Changing a nanobody's interface with an Ottowia TssQ lipoprotein

The target is a TssQ family lipoprotein from Ottowia, associated with the type VI secretion system; the sequence used may be a single domain of it. The binder is a nanobody (VHH).

Target sequence: MYAEGLRLYRAGRYDEAIARFAAVQAPTALRVQALKHTAFSYCVTNRLPSCQRAFQDALALAPGFRLSKAERGHPVWGPVFDKALLQSQPARRRR

Starting nanobody: QVQLVESGGGLVQAGGSLRLSCAASGFTLSGANTYWYRQAPGKEREWVAAIFGSDGDIRYADSVKGRFTISRDNAKNTVYLQMNSLKPEDTAVYYCNVNARLSGGRYRGYWGQGTQVTVSA

Modelled complex:
């Protein structure tokens, strides 16, 4: 499922890729990678709230998850990931 | 049918220039987001430059700012990447990627075949 999702993503078949990535539930490391590429697919098609939610889901599973050096400079998913990361920080009383 | 045809790659000495082209048929680039990516041997594909269809906004990766210029010629339905002051670390296969919403609400990305840029020291 993950390898097929990645092939579809690389072919620009984003909605099909998202469906295949949704079926990837284990192991956790692979699920995080599937969520990352789900976020990329949403972001490059201007579905930014869905992109952010996918990153948030990845961070919930793996709080240490980060984009690679090659990925983090991207003009769309880079800023969206930064927002998701800030919002995923442990909840604390702010008052 | 949508096609992207990339051209303009080649071998150049450091300090030289190349102009890459990404010509589209089957849809209008002015309404789509166009990205240039590159991938060097043994490395991950990385984003280089973008031109956004909705407002013509342009973005560059820090590693290429001031050296590379992306532009769009709507009459020719073509996006260009002018690469000046080339360095050996710019050696890579360069890919054009266009992301568009099709009629019927589906989303589709299109990729060119890639064009090799080699910068000799």
């Amino acid at each position: 499922m993950y390898a097929e999702g990645l092939r579809l993503y690389r072919a620009g078949r984003y909605d099909e890729a998202i469906a295949r990535f949704a079926a990837v539930q284990a192991p956790t490391a692979l699920r995080v990678q599937a969520l990352k590429h789900t976020a990329f697919s949403y972001c490059v098609t201007n579905r930014l709230p869905s992109c952010q939610r996918a990153f948030q889901d990845a961070l919930a599973l793996a709080p240490g998850f980060r984009l690679s050096k090659a990925e983090r400079g991207h003009p769309v998913w880079g800023p969206v990931f930064d927002k998701a990361l800030l919002q995923s920080q442990p909840a604390r009383r702010r008052r | 049918q949508v096609q992207l045809v990339e051209s303009g790659g080649g071998l150049v000495q450091a300090g030289g220039s190349l102009r890459l082209s990404c010509a589209a048929s089957g849809f209008t680039l002015s309404g789509a987001n166009t990205y240039w990516y590159r991938q060097a041997p043994g490395k991950e594909r990385e984003w280089v430059a973008a031109i956004f269809g909705s407002d013509g906004d342009i973005r560059y990766a820090d590693s290429v700012k001031g050296r590379f210029t992306i532009s769009r010629d709507n009459a020719k339905n073509t996006v260009y990447l002018q690469m000046n002051s080339l360095k050996p670390e710019d050696t890579a296969v360069y890919y054009c990627n266009v992301n568009a919403r099709l009629s019927g609400g589906r989303y589709r990305g299109y990729w060119g075949q890639g064009t090799q840029v080699t910068v000799s020291a």

Both chains are numbered sequentially, without an antibody numbering scheme. The site spans helices and loops in three stretches of the target: Arg10 to Asp15, Val44 to Arg47, and Ser68 to Val76. The nanobody's CDR3 meets the first two, while CDR1, CDR2 and several framework residues meet the third.

All structures and outcomes here come from computation, not experiment. Each candidate is built on the template, the best design so far, which at first is the starting nanobody.

1. The candidate p.Ala32Ser/p.Ala100Val changes alanines in CDR1 and CDR3, neither in steady contact with the target. Incorporating the pair is predicted to boost affinity, and this becomes the template. The new residues also lack steady contacts, but binder Asn99 gains a hydrogen bond to the backbone of target Val44. The neighbouring valine may help position Asn99, though neither change is tested alone.

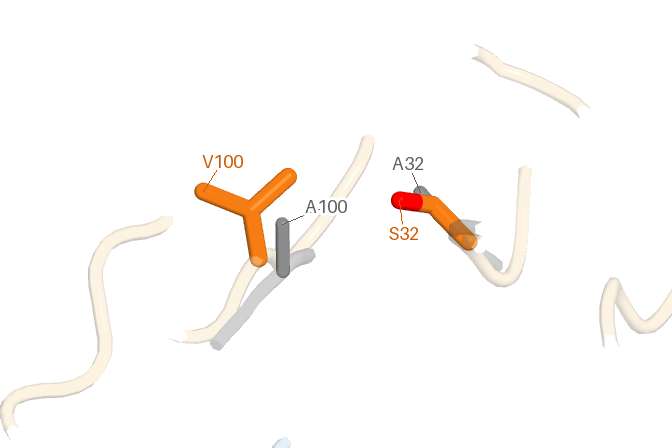
The changes p.Ala32Ser/p.Ala100Val, with old side chains gray and new ones orange; target residues, blue in close-ups, are too distant to be drawn here. Each close-up shows one of several predicted models, with close polar atoms joined by dashes; some don't hold up in repeat predictions, and the text doesn't count them.

2. In p.Arg106Lys/p.Gly109Glu, the outgoing arginine grazes target Asp15, and the glycine shares a backbone-to-backbone hydrogen bond with target Gly12. When these changes enter the template, predicted binding declines sharply. No reliable bound arrangement emerges. Where two backbones approach so closely, there may be little room for a glutamate side chain.

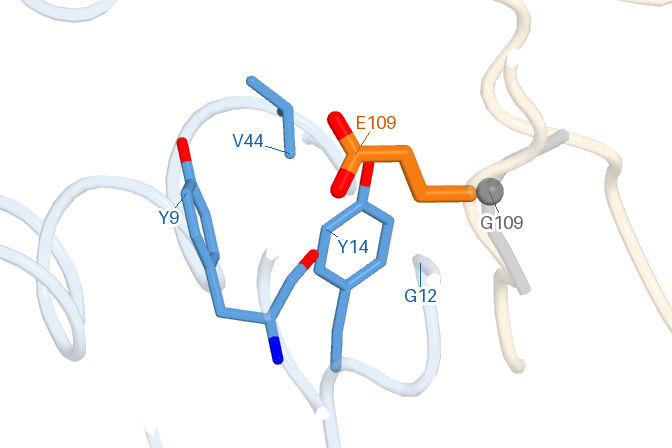
The change p.Gly109Glu overlaid on the template's pose, near target Tyr9, Gly12, Tyr14 and Val44.

3. The pair p.Phe52Val/p.Arg106Asn replaces a CDR2 ring resting on target Pro75 and Val76, and the arginine beside target Asp15. It makes modelled binding much weaker. Val52 only brushes Pro75, Asn106 remains marginal, and binder Asn99 loses its bond to the target Val44 backbone. Valine is probably too short to cover the same nonpolar surface.

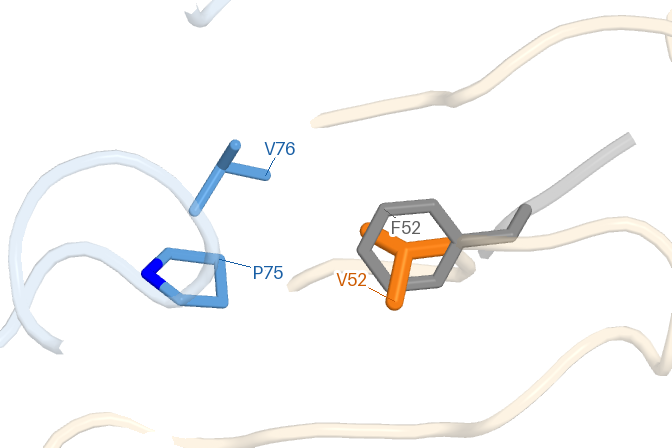
The change p.Phe52Val beside target Pro75 and Val76.

4. With p.Asn97Ser/p.Gly109Tyr, the binder gives up an asparagine lightly touching target Tyr14 and the glycine bonded to target Gly12. If these changes are made, binding is expected to be far poorer. The nanobody cannot be placed with confidence, perhaps because a bulky ring at 109 keeps the backbones apart.

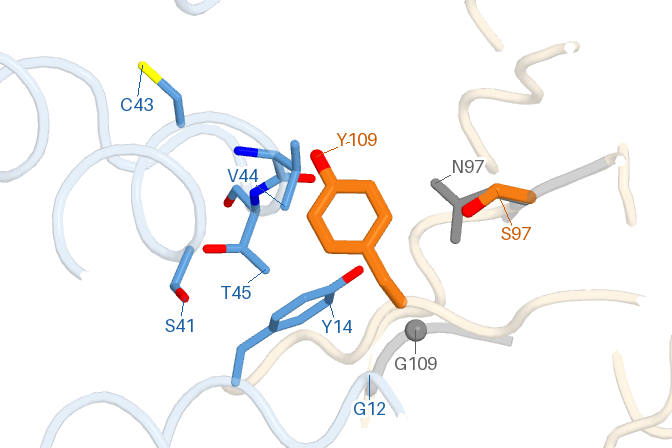
The changes p.Asn97Ser/p.Gly109Tyr overlaid on the template's pose, near target Gly12, Tyr14, Val44 and Thr45.

5. Next comes p.Asn99Leu/p.Arg106Lys. Binder Asn99 lies against target Tyr14 and Val44, hydrogen bonding to Tyr14 and to the Val44 backbone, while Arg106 skims target Asp15. Predicted affinity: worsened. Leu99 contacts target Tyr14 and Thr45, Lys106 stays peripheral, and binder Tyr35 loses its packing against target His74. Leucine is close to asparagine in size but lacks its amide, so the missing hydrogen bonds are a likely cause.

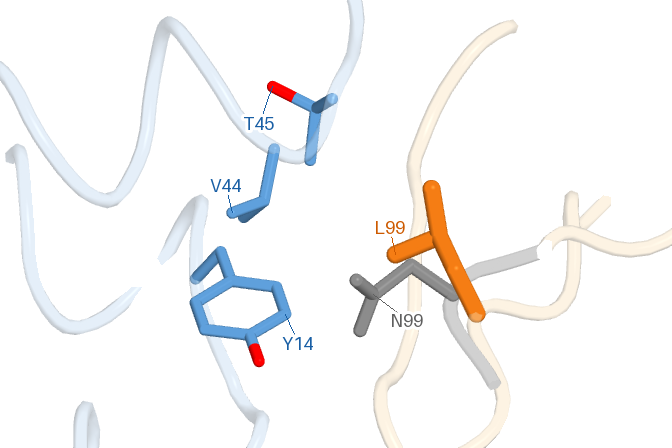
The change p.Asn99Leu among target Tyr14, Val44 and Thr45.

6. The candidate p.Phe52Tyr/p.Arg106Met/p.Tyr107Phe alters the ring on target Pro75 and Val76, the arginine near target Asp15, and a tyrosine that lies against target Thr45 and Arg47 while its backbone bonds to Asp15. After these changes, the binder shows a large predicted loss in affinity. No dependable complex is obtained. A hydroxyl may be unwelcome at 52 or missed at 107, but the effects cannot be separated.

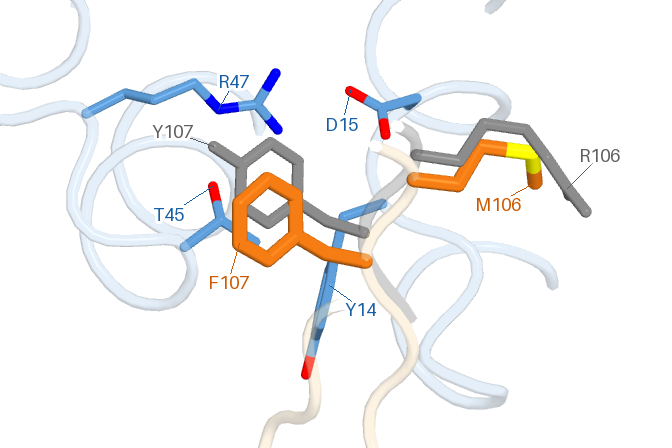
The changes p.Arg106Met/p.Tyr107Phe with target Tyr14, Asp15, Thr45 and Arg47.

7. In p.Phe52Val/p.Asn99Leu/p.Arg106Lys, the binder trades its ring on target Pro75 and Val76, its amide bonded to target Tyr14 and Val44, and its arginine near target Asp15. Incorporating all three is predicted to reduce affinity greatly. The binding geometry becomes uncertain. Only p.Phe52Val distinguishes this from candidate 5, suggesting that losing the ring adds to the damage.

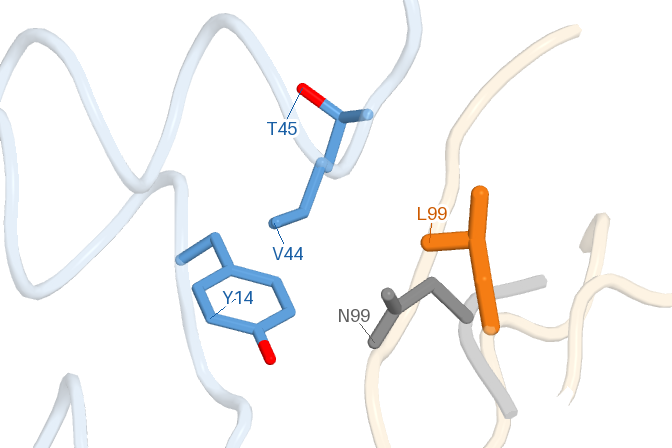
The change p.Asn99Leu with target Tyr14, Val44 and Thr45.

8. The changes p.Ala50Glu/p.Asn99Met/p.Arg108Leu replace an alanine just reaching target Pro75, the asparagine bonded to target Tyr14 and Val44, and an arginine against target Arg13. When they are introduced, computed binding declines steeply. There is no trustworthy structure to inspect. Losing the amide and placing a charge beside proline's nonpolar ring are both plausible costs.

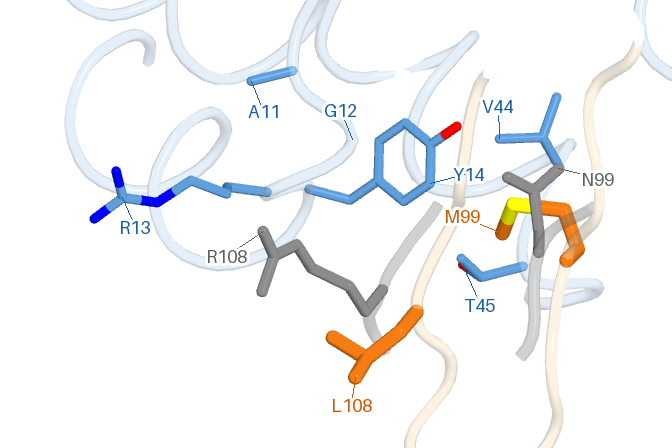
The changes p.Asn99Met/p.Arg108Leu overlaid on the template's pose, near target Arg13, Tyr14, Val44 and Thr45.

9. In p.Tyr35Trp/p.Phe52Glu/p.Arg108Lys, the original tyrosine contacts target His74 and Val76, the phenylalanine target Pro75 and Val76, and the arginine target Arg13. The combination makes predicted binding much weaker. Trp35 sits against target Val44 and Val76, Glu52 hardly reaches the ring's former partners, and Lys108 bonds to the target Ala11 backbone. Binder Glu44 also loses its contacts with target Ser68 and Ala70, suggesting that this side of the interface shifts.

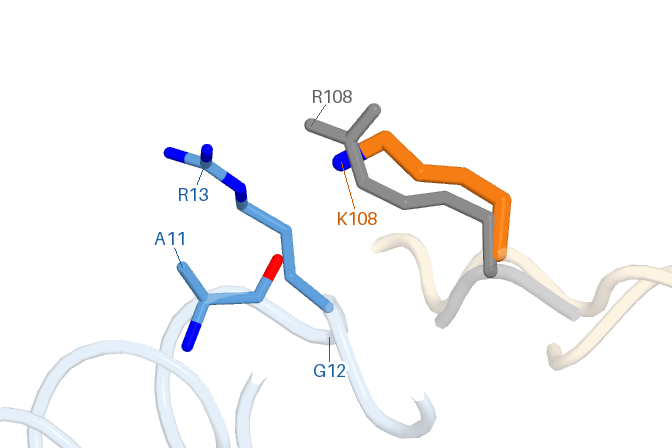
The change p.Arg108Lys beside target Ala11, Gly12 and Arg13.

10. The pair p.Tyr107His/p.Gly109Glu replaces the tyrosine contacting target Asp15, Thr45 and Arg47, and the glycine paired with target Gly12. If both changes are made, binding is predicted to be much poorer. The complex cannot be modelled confidently. Glu109 is shared with candidate 2, which makes it the leading suspect.

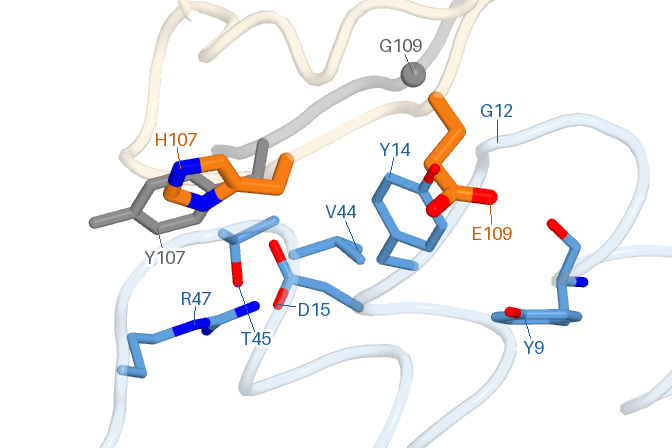
The changes p.Tyr107His/p.Gly109Glu overlaid on the template's pose, near target Gly12, Tyr14, Asp15, Thr45 and Arg47.

11. The candidate p.Asn97Val/p.Asn99His changes one asparagine that grazes target Tyr14 and another bonded to target Tyr14 and Val44. Predicted affinity: greatly worsened. Val97 has no steady contact. His99 keeps the packing and the Tyr14 hydrogen bond, but lacks the bond to the Val44 backbone. That may contribute, although the contacts do not fully explain so large a drop.

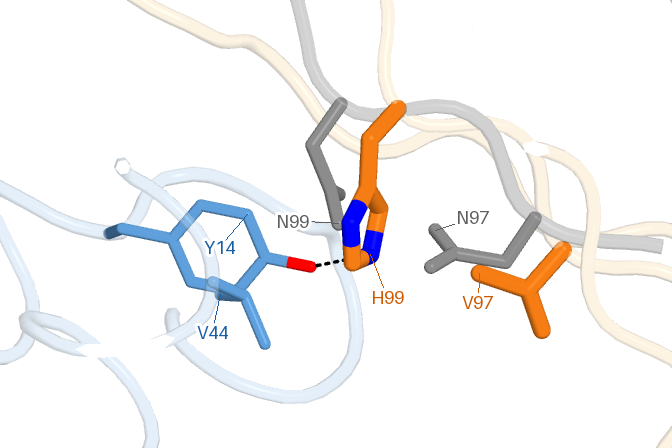
The changes p.Asn97Val/p.Asn99His with target Tyr14 and Val44.

12. With p.Arg108Tyr/p.Gly109Ser, the residues replaced are those lying on target Arg13 and bonding to target Gly12. After these changes, the binder shows a large computed loss in affinity relative to the template. No convincing placement is found. Even serine may be too much at 109, or the loop may need backbone angles that glycine adopts most easily; Tyr108 could also contribute.

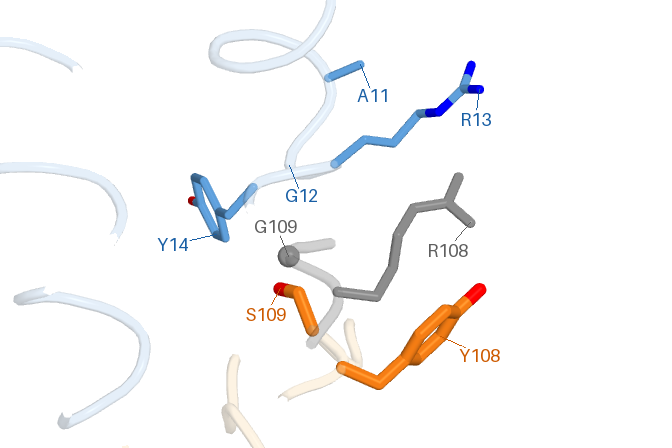
The changes p.Arg108Tyr/p.Gly109Ser beside target Ala11, Gly12, Arg13 and Tyr14.

13. The pair p.Tyr35Val/p.Gly109Gln removes the ring against target His74 and Val76, and the glycine bonded to target Gly12. Incorporating it is expected to reduce affinity severely. The bound orientation is unresolved. This fits a need for glycine at 109, possibly compounded by lost aromatic packing at 35.

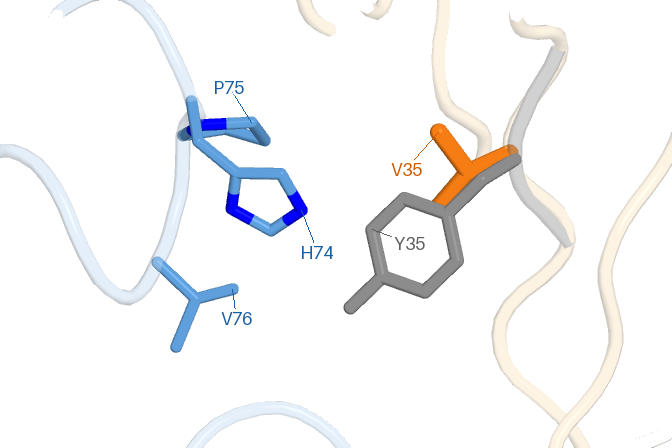
The change p.Tyr35Val overlaid on the template's pose, near target His74, Pro75 and Val76.

14. In p.Arg101Lys/p.Arg106Leu, the first arginine has no steady target contact and the second only brushes target Asp15. When the pair is introduced, predicted binding improves, and this becomes the template. Lys101 still lacks a steady contact, whereas Leu106 settles against Asp15. Closer packing may be worth more here than a positive charge that forms no salt bridge, though either change could be responsible.

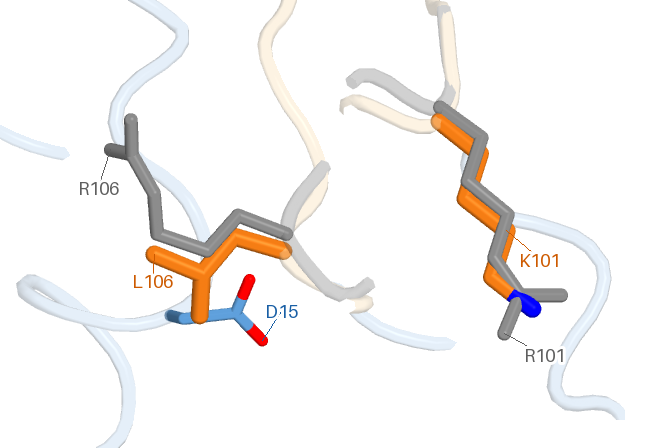
The changes p.Arg101Lys/p.Arg106Leu with target Asp15.

15. The candidate p.Asn99Tyr/p.Tyr107Gln replaces the amide bonded to target Tyr14 and Val44, and the tyrosine contacting target Asp15, Thr45 and Arg47. It makes modelled binding far weaker. Both new residues touch Thr45, and Gln107 hydrogen bonds to Arg47, but the bonds to Tyr14, Val44 and Asp15 disappear. The new contacts apparently cannot compensate.

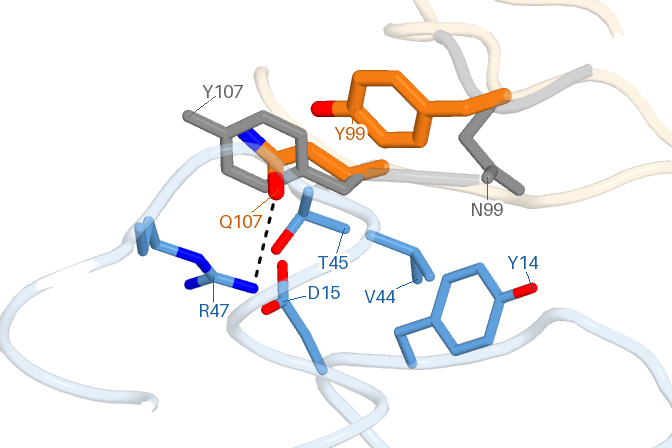
The changes p.Asn99Tyr/p.Tyr107Gln among target Tyr14, Asp15, Val44, Thr45 and Arg47.

16. The changes p.Asn97Leu/p.Gly109Met put nonpolar side chains where the template skims target Tyr14 and bonds to target Gly12. If they are made, binding is expected to be far poorer. No reliable complex results. Charged, polar, aromatic and aliphatic replacements at 109 now share this outcome, pointing to space or backbone shape as the constraint.

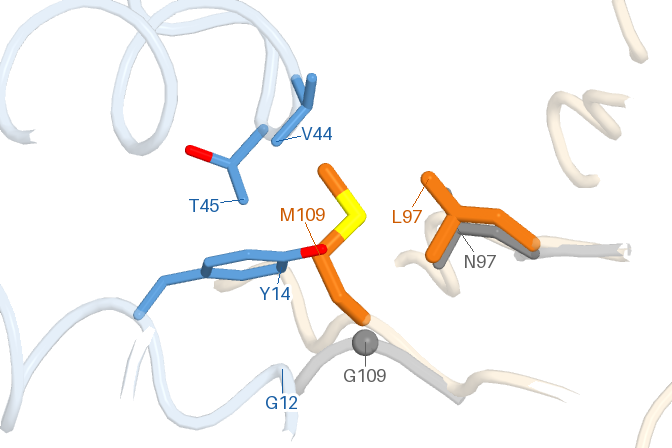
The changes p.Asn97Leu/p.Gly109Met overlaid on the template's pose, near target Gly12, Tyr14, Val44 and Thr45.

17. In p.Phe52Arg/p.Asn97Arg, arginines replace the ring on target Pro75 and Val76 and the asparagine at the edge of target Tyr14. Predicted affinity: sharply worsened. The nanobody has no well-defined position on the target. Long, charged side chains are probably hard to accommodate against these largely nonpolar residues.

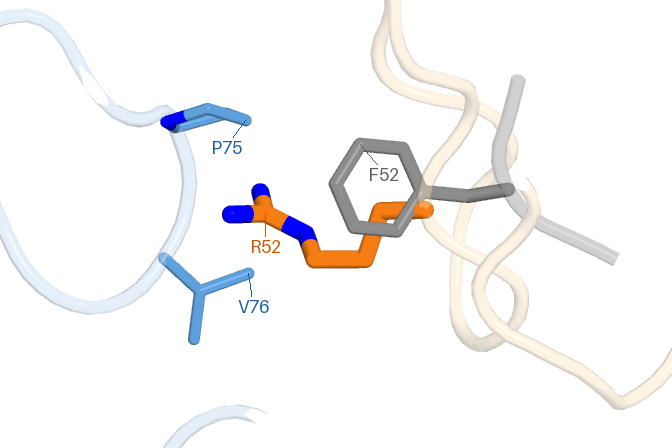
The change p.Phe52Arg beside target Pro75 and Val76.

18. The candidate p.Ala50Val/p.Gly104Asn/p.Arg108Phe changes an alanine grazing target Pro75, a glycine without steady contact, and an arginine pressed against the similarly charged target Arg13. After these changes, the binder shows a predicted gain in affinity and becomes the template. Val50 takes over packing against Pro75 from binder Phe52, Phe108 covers target Gly12 and Arg13, and Asn104 makes no steady contact. Relief of charge repulsion and a snugger nonpolar fit are plausible reasons, but no change is isolated.

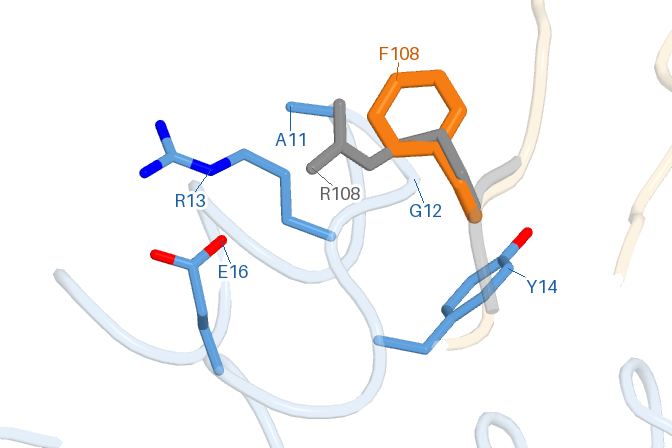
The change p.Arg108Phe with target Ala11, Gly12, Arg13, Tyr14 and Glu16.

The best design overall is candidate 18, which also carries the changes from candidates 1 and 14: in full, p.Ala32Ser/p.Ala50Val/p.Ala100Val/p.Arg101Lys/p.Gly104Asn/p.Arg106Leu/p.Arg108Phe. Its interface is modelled with confidence, and it is predicted to bind far better than the starting nanobody.

Final sequence: QVQLVESGGGLVQAGGSLRLSCAASGFTLSGSNTYWYRQAPGKEREWVAVIFGSDGDIRYADSVKGRFTISRDNAKNTVYLQMNSLKPEDTAVYYCNVNVKLSNGLYFGYWGQGTQVTVSA

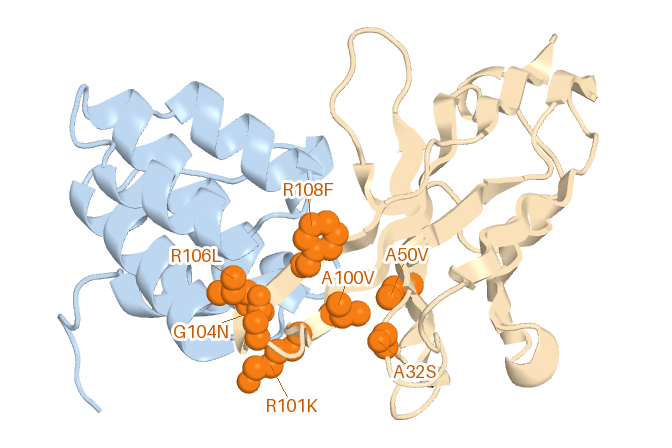
The whole final complex, with the target pale blue, the binder pale orange, and side chains that differ from the start as orange spheres.

Against this target, the predictions favor a CDR3 that keeps Gly109 for its backbone bond with target Gly12, Asn99 for its bonds with target Tyr14 and Val44, and Tyr107 against target Thr45 and Arg47. Beside these, they favor nonpolar packing residues in place of arginine: leucine at 106 against target Asp15, and phenylalanine at 108 over target Gly12 and Arg13.

Around target His74 and Pro75, the favored surface is largely aromatic and nonpolar, built from binder Tyr35, Tyr37, Trp47 and Val50, with Arg59 also against the proline. Nearby, binder Glu44 hydrogen bonds to target Ser68.

The predictions argue against any side chain at binder position 109, against replacing the asparagines at 97 and 99 or the tyrosines at 35 and 107, and against charges at 50 or 52. They also favor keeping Phe52: although its contact fades in the final design, every candidate replacing it fares much worse. Because the changes come in groups, these preferences are inferences, firmest at 99 and 109, where many different replacements point the same way.